# Side-chain changes in an antibody Fv against a putative quinol monooxygenase

Target, a bacterial putative quinol monooxygenase: MSITYSIQFNVRPDQRERFLGLLEGVLDAMRGEPMFHEAVLHRDPADENRFMLYESWEDHDDVLANQLGRPYRQAWHQALDEILA

Starting Fv, with VH and VL each numbered sequentially: VH: QVQLVQSGGEVKKPGASVKVSCKASGYISHMVITSWVRQAPGQGLEWMGWILLFYQLPKYAQKVQGRVSMTIDTHTSTANMELRSLRSDDTAVYYCAKYGLYDDDDNPEYTDQVWGQGTTVTVSS VL: DVVMTQSPLSLPVTLGQPASISCRSSQSLDKDDGNTDLSWFQQRPGQSPRRLIYKVSNRDSGVPDRFSGSGSGTDFTLKISRVEAEDVGVYYCMQSNMGQHTFGGGTKVEIK

Computed backbone of the complex, before any changes:
């Protein structure tokens, strides 16, 4: 049985393109993970700077122990303070 | 420098609940972990769990799984740990600590560790 | 569950002399990515704990050079090259493999 996460983003308007680029890089890389199931980035039609990421993984403990620390997530994580409102 | 200030000490009866708060007095990076550690009188350190701010996903120590909840209120920069169904062996000083997920010498908020002053919880009948 | 065993339990040391504290895990802490999540903490009398070392050998900011960590697999060591009066306290190792954290039982360092 998979575990699903929902993550909401409020993106700074001048950082929107950077946000999308960094996140797409992470999404591309995580599709290769054995425990990965799916991910979809949703846009808010009323606010072009609001997004919701739906993602599903095999196991919650694997996400905490292994996935959050993947090297390909580092640039994304380190940029969050600059790109989010 | 970030400082962590915890809520005051509490005396509780067995079966009650306690909530310990941990307020940060400075800027907190999204990729900061808040960890909770307790120390029974005259004893060593015991890890209770941690929570990553950005994802707000906790991991709890198995010994307290089912009795503990860890949350973060981002508006007040306050982490909370609630421990339910208290027992006498839950008597301890409870510490919060904050540290970054990544090693970064140029941004010490990613690697530096900060501890709260501790909150004494006494469970007695 | 990973059990962390420290030795010695009590370590009286003369000022200026080296000190060495051992930590052994019940199973290997080595990970496939080359990382080993083993940390060392110091708790001075009456104070909150303080992390000294993370990932075996990396010092936190402001931790003096006289503290060094080493080891791999199941065997880890914290060394203090020249003990100072401010180093009195209890030292703990901690493993953080698999998201569960386990402290060792502690080693009390005292000036004799």
């Amino acid at each position: 049985m998979s575990i699903t996460y929902s993550i909401q983003f409020n993106v700074r308007p001048d950082q929107r393109e950077r946000f999308l680029g960094l996140l797409e890089g992470v999404l591309d890389a995580m599709r290769g993970e054995p425990m990965f199931h799916e991910a979809v980035l949703h846009r808010d039609p009323a606010d072009e700077n609001r997004f919701m990421l739906y993602e599903s993984w095999e196991d919650h403990d694997d996400v905490l122990a292994n996935q959050l620390g993947r090297p390909y997530r580092q640039a994304w994580h380190q940029a969050l303070d600059e790109i989010l409102a | 420098q970030v400082q962590l200030v915890q809520s005051g000490g509490e005396v509780k009866k067995p079966g009650a609940s306690v909530k310990v708060s941990c307020k940060a007095s400075g800027y907190i990076s999204h990729m900061v972990i808040t960890s909770w550690v307790r120390q029974a009188p005259g004893q060593g350190l015991e890890w209770m769990g941690w929570i990553l701010l950005f994802y707000q996903l906790p991991k709890y120590a198995q010994k307290v799984q089912g009795r503990v909840s860890m949350t973060i209120d981002t508006h007040t920069s306050t982490a909370n740990m609630e421990l339910r169904s208290l027992r006498s062996d839950d008597t301890a000083v409870y510490y919060c600590a904050k540290y970054g997920l990544y090693d970064d010498d140029d941004n010490p908020e990613y690697t530096d560790q900060v501890w709260g002053q501790g909150t004494t919880v006494t469970v007695s009948s | 569950d990973v059990v962390m065993t420290q030795s010695p339990l009590s370590l009286p040391v003369t000022l200026g002399q080296p000190a060495s504290i051992s930590c052994r895990s019940s199973q290997s802490l080595d990970k496939d990515d080359g990382n080993t999540d083993l940390s060392w903490f110091q708790q001075r009398p009456g104070q909150s704990p303080r992390r000294l070392i993370y990932k075996v050998s990396n010092r936190d900011s402001g931790v003096p050079d006289r503290f060094s960590g080493s080891g791999s697999g199941t065997d880890f060591t914290l060394k203090i090259s020249r003990v100072e009066a401010e180093d009195v306290g209890v030292y703990y190792c901690m493993q953080s493999n698999m998201g569960q954290h386990t402290f060792g039982g502690g080693t009390k360092v005292e000036i004799k």

All structures and effects described here were predicted by computation, and none was measured experimentally.

## VH H to L at position 30

Changing H to L at VH position 30 gave a better predicted binder. This CDR-H1 residue kept its contact with target L80 and its backbone hydrogen bond to target D81, but stopped packing against D81. Packing of VH Y27 on target D81 and VH M31 on target L80 also lapsed. Leucine may have been a more suitable nonpolar partner for L80, although the contacts alone did not explain the gain. This variant became the template.

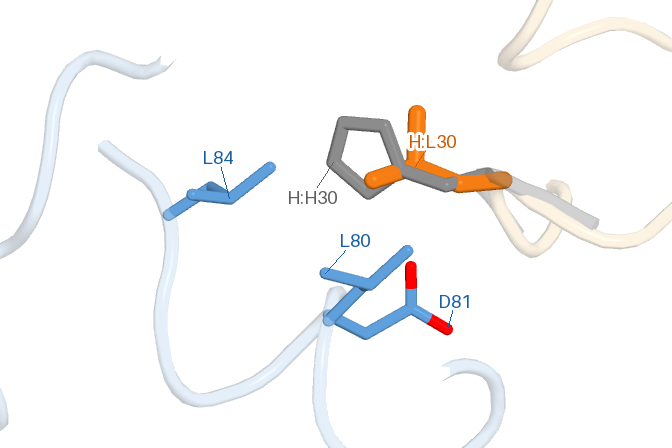
VH H to L at position 30, with the old side chain gray, the new one orange, and target L80, D81 and L84 blue. Here and below, any dashes link polar atoms that lie close in one sampled model; the text counts only contacts that most of the models share.

## VH F to L at position 54, Y to R at 55 and L to I at 57

With F to L at position 54, Y to R at 55 and L to I at 57, all in VH, the Fv was predicted to bind far worse. The original CDR-H2 residues had covered a largely hydrophobic target surface including Y5, I7, F9, L64 and L80. The variant could not be placed reliably, and no single change could be blamed. The template was kept.

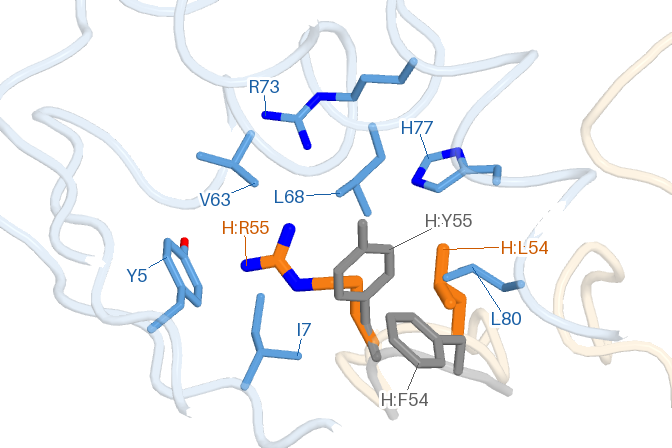
VH Y to R at position 55 and F to L at 54, overlaid on the template pose near target I7, H77 and L80.

## VH Y to E at position 55 and Y to F at 102; VL N to S at 97

Combining VH Y to E at position 55 and Y to F at 102 with VL N to S at 97 produced a far poorer predicted binder. Both tyrosines had hydrogen-bonded to target H77, whereas VL N97 had made no consistent contact. Losing their hydroxyls may have mattered, but no dependable pose emerged to show this. None of the changes was retained.

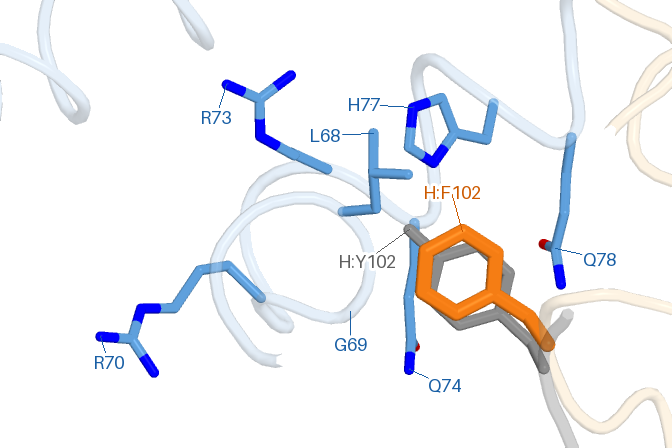
VH Y to F at position 102 beside target Q74, H77 and Q78.

## VH K to D at position 59

On changing K to D at VH position 59, the modelled interface deteriorated. Contact with target L64 persisted, but the salt bridge to target D61 gave way to neighbouring negative charges, which probably repelled each other. The template kept its lysine.

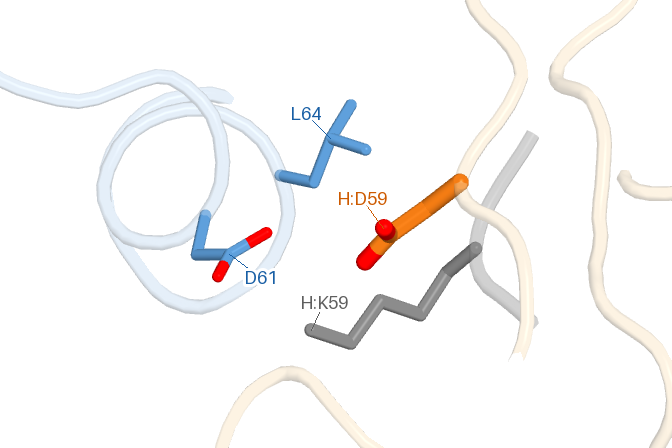
VH K to D at position 59 with target D61 and L64.

## VH Y to Q at position 55 and Y to W at 102; VL D to Y at 33

A variant carrying VH Y to Q at position 55, VH Y to W at 102 and VL D to Y at 33 was predicted to bind better. In CDR-H3, VH W102 preserved the tyrosine's packing against target Q74 and H77 and the hydrogen bond to H77, while its larger ring system also reached G69 and Q78. In CDR-L1, VL Y33 met target P71, where aspartate had lacked a steady partner.

VH Q55 still touched target I7 but gave up L68 and H77. Nearby, VH L52 picked up target L68, and VH F54 lost target L84. The added aromatic surface plausibly outweighed these losses, although the individual contributions were not separated. All three changes entered the template.

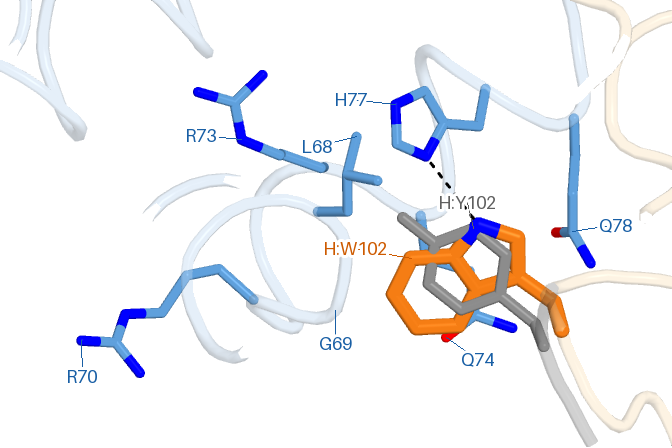
VH Y to W at position 102 among target G69, Q74, H77 and Q78.

## VH L to D at position 57

The change of L to D at VH position 57 made a much poorer predicted binder and was discarded. Leucine had rested against target Y5, L64 and L68. The variant had no well-defined pose, perhaps because burying a carboxylate among these residues would strip away its water without compensation.

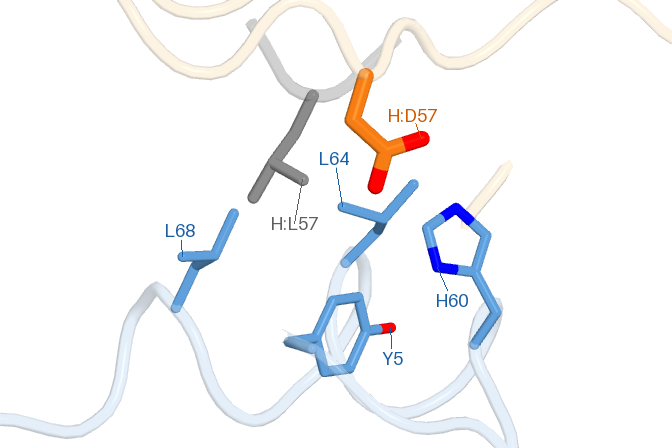
VH L to D at position 57, superimposed on the template pose near target Y5, L64 and L68.

## VH F to L at position 54

Made alone, F to L at VH position 54 caused the modelled interface to deteriorate sharply. Phenylalanine had contacted target F9 and L80, whereas leucine left the Fv's placement uncertain. Hydrophobicity alone appeared insufficient, suggesting a need for the ring's reach or flat shape. VH F54 stayed.

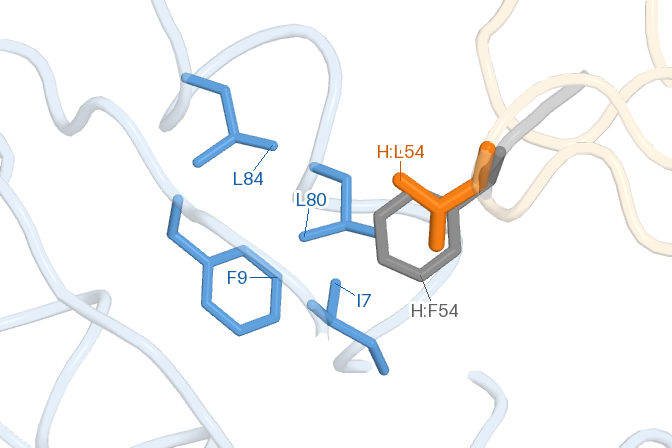
VH F to L at position 54 with target I7, F9, L80 and L84.

## VH W to N at position 102

After W to N at VH position 102, the Fv was predicted to bind much worse, and the template was unchanged. No reliable complex was obtained. Asparagine can form hydrogen bonds, but was probably too small to replace tryptophan across target G69, Q74, H77 and Q78.

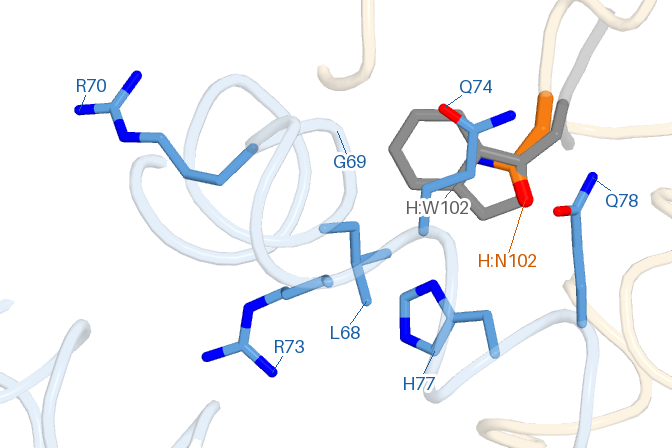
VH W to N at position 102, laid onto the template pose beside target G69, Q74 and H77.

## VH L to I at position 30, L to F at 52 and F to Y at 54

Together, VH L to I at position 30, L to F at 52 and F to Y at 54 yielded a far poorer predicted binder. The replaced residues had lain against target L80, L68 and F9. Altered branching, extra bulk or a new hydroxyl could each have disturbed this nonpolar fit, but the new contacts could not be assigned. The template stood.

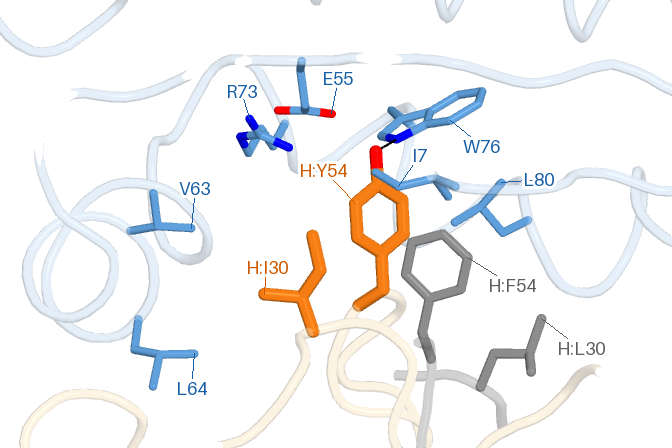
VH F to Y at position 54 and L to I at 30 near target I7, W76 and L80.

## VH W to F at position 102

The modelled interface deteriorated greatly with W to F at VH position 102. Phenylalanine is aromatic but smaller, and has no side-chain donor for a hydrogen bond to target H77. Either shortfall might explain the absence of a convincing pose. Tryptophan was retained.

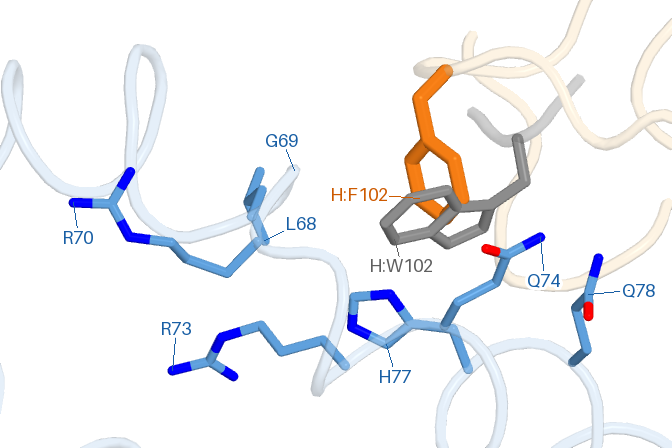
VH W to F at position 102, overlaid on the template pose with target Q74, H77 and Q78.

## VH S to W at position 29

A variant with S to W at VH position 29 was predicted to bind far worse and was dropped. Serine had hydrogen-bonded to target D81. Tryptophan gave no trustworthy arrangement, possibly because it removed the hydroxyl and crowded CDR-H1.

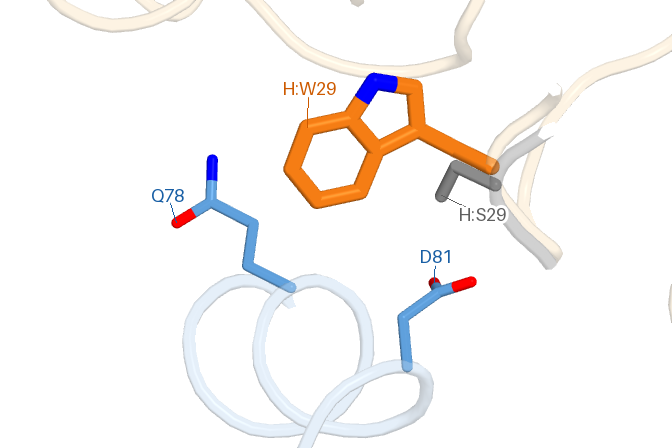
VH S to W at position 29 beside target Q78 and D81.

## VH L to F at position 30

Changing L to F at VH position 30 gave a poorer predicted binder. Phenylalanine maintained the contact with target L80 and the backbone hydrogen bond to D81, and added packing against target D81 and L84. These contacts did not account for the decline, and showed that touching more of the target need not help. Leucine remained.

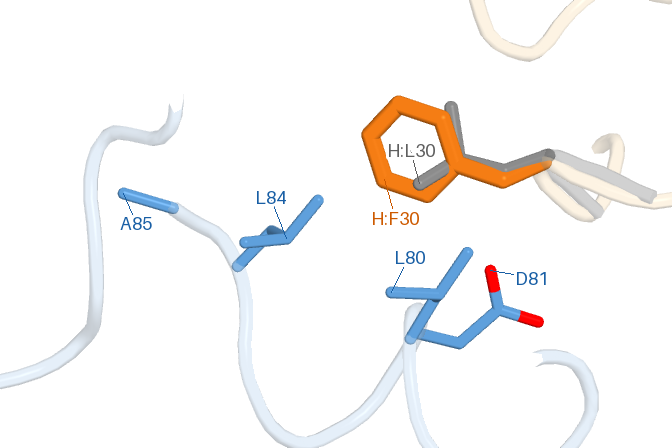
VH L to F at position 30 with target L80, D81 and L84.

## VH F to W at position 54 and P to V at 58; VL Y to T at 33

With VH F to W at position 54, VH P to V at 58 and VL Y to T at 33, the modelled interface deteriorated severely. VH F54 had engaged target F9 and L80, VH P58 had grazed target H60 and L64, and VL Y33 had met target P71. The variant's pose was unresolved, leaving crowding, altered loop shape and lost aromatic packing as possible causes. Nothing was carried forward.

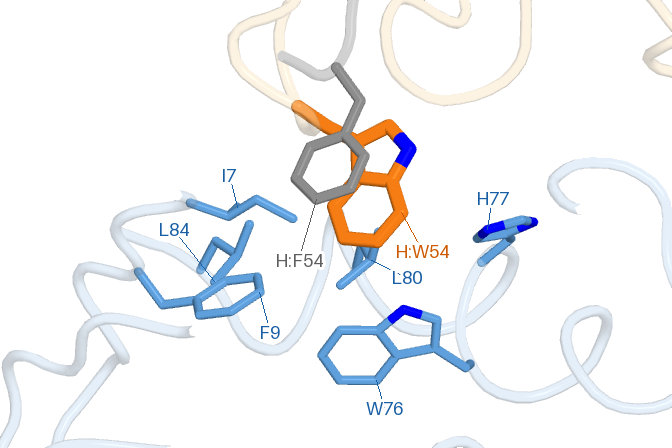
VH F to W at position 54 among target I7, F9, W76 and L80.

## VH W to H at position 102

The Fv with W to H at VH position 102 was a much poorer predicted binder and did not replace the template. No secure pose was found. Histidine offers both aromaticity and hydrogen bonding, so its shorter reach across the target surface around Q74 and H77 was a likely limitation.

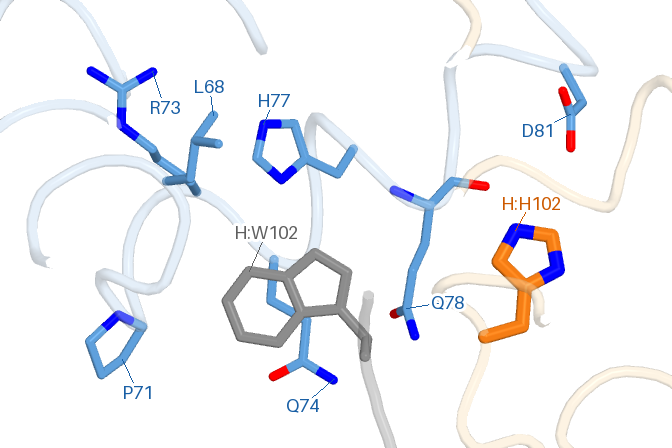
VH W to H at position 102, placed on the template pose near target Q74, H77 and Q78.

## VL G to A at position 99

With G to A at VL position 99, the modelled interface improved. This CDR-L3 glycine had only brushed target A65, whereas alanine packed against target D61. VH L101 also gained contact with target L68, and VL Y33 with target G69. The methyl group may have filled a small gap or steadied the loop. The change joined the template.

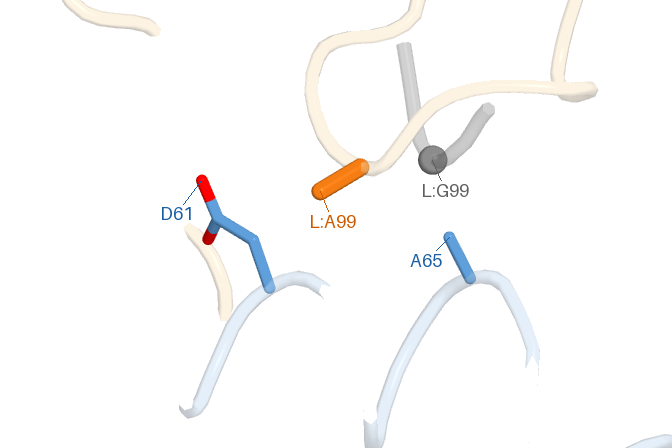
VL G to A at position 99 with target D61 and A65.

## The resulting design

The best design combined VH L30, Q55 and W102 with VL Y33 and A99. It was predicted to bind far better than the starting Fv, through a confidently modelled interface.

Final sequence: VH: QVQLVQSGGEVKKPGASVKVSCKASGYISLMVITSWVRQAPGQGLEWMGWILLFQQLPKYAQKVQGRVSMTIDTHTSTANMELRSLRSDDTAVYYCAKYGLWDDDDNPEYTDQVWGQGTTVTVSS VL: DVVMTQSPLSLPVTLGQPASISCRSSQSLDKDYGNTDLSWFQQRPGQSPRRLIYKVSNRDSGVPDRFSGSGSGTDFTLKISRVEAEDVGVYYCMQSNMAQHTFGGGTKVEIK

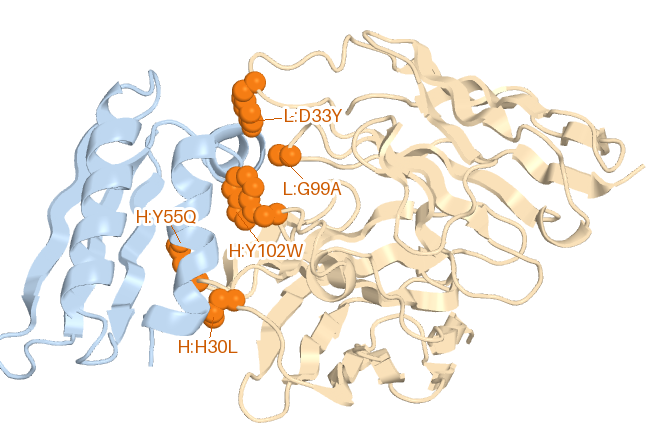
The final complex, with the target pale blue, the Fv pale orange and side chains differing from the start as orange spheres.

## What the predictions favored

The predictions favored nonpolar coverage of target Y5, I7, F9, L64 and L80, with phenylalanine at VH 54 and leucine at VH 30 and 57. Against target Q74 and H77, they favored a large aromatic side chain capable of hydrogen bonding at VH 102. The target's acidic residues were matched by VH K59 at D61, and by VH Y27, S29 and the L30 backbone at D81. A small VL A99 added packing, while VL Y33, introduced only alongside other changes, ultimately hydrogen-bonded to the backbone of target A65 and N66.

The changes to avoid, by these predictions, were aspartate at VH 57 or 59, leucine at VH 54, bulky aromatics at VH 29 or 30, and shrinking VH W102 to phenylalanine, histidine or asparagine.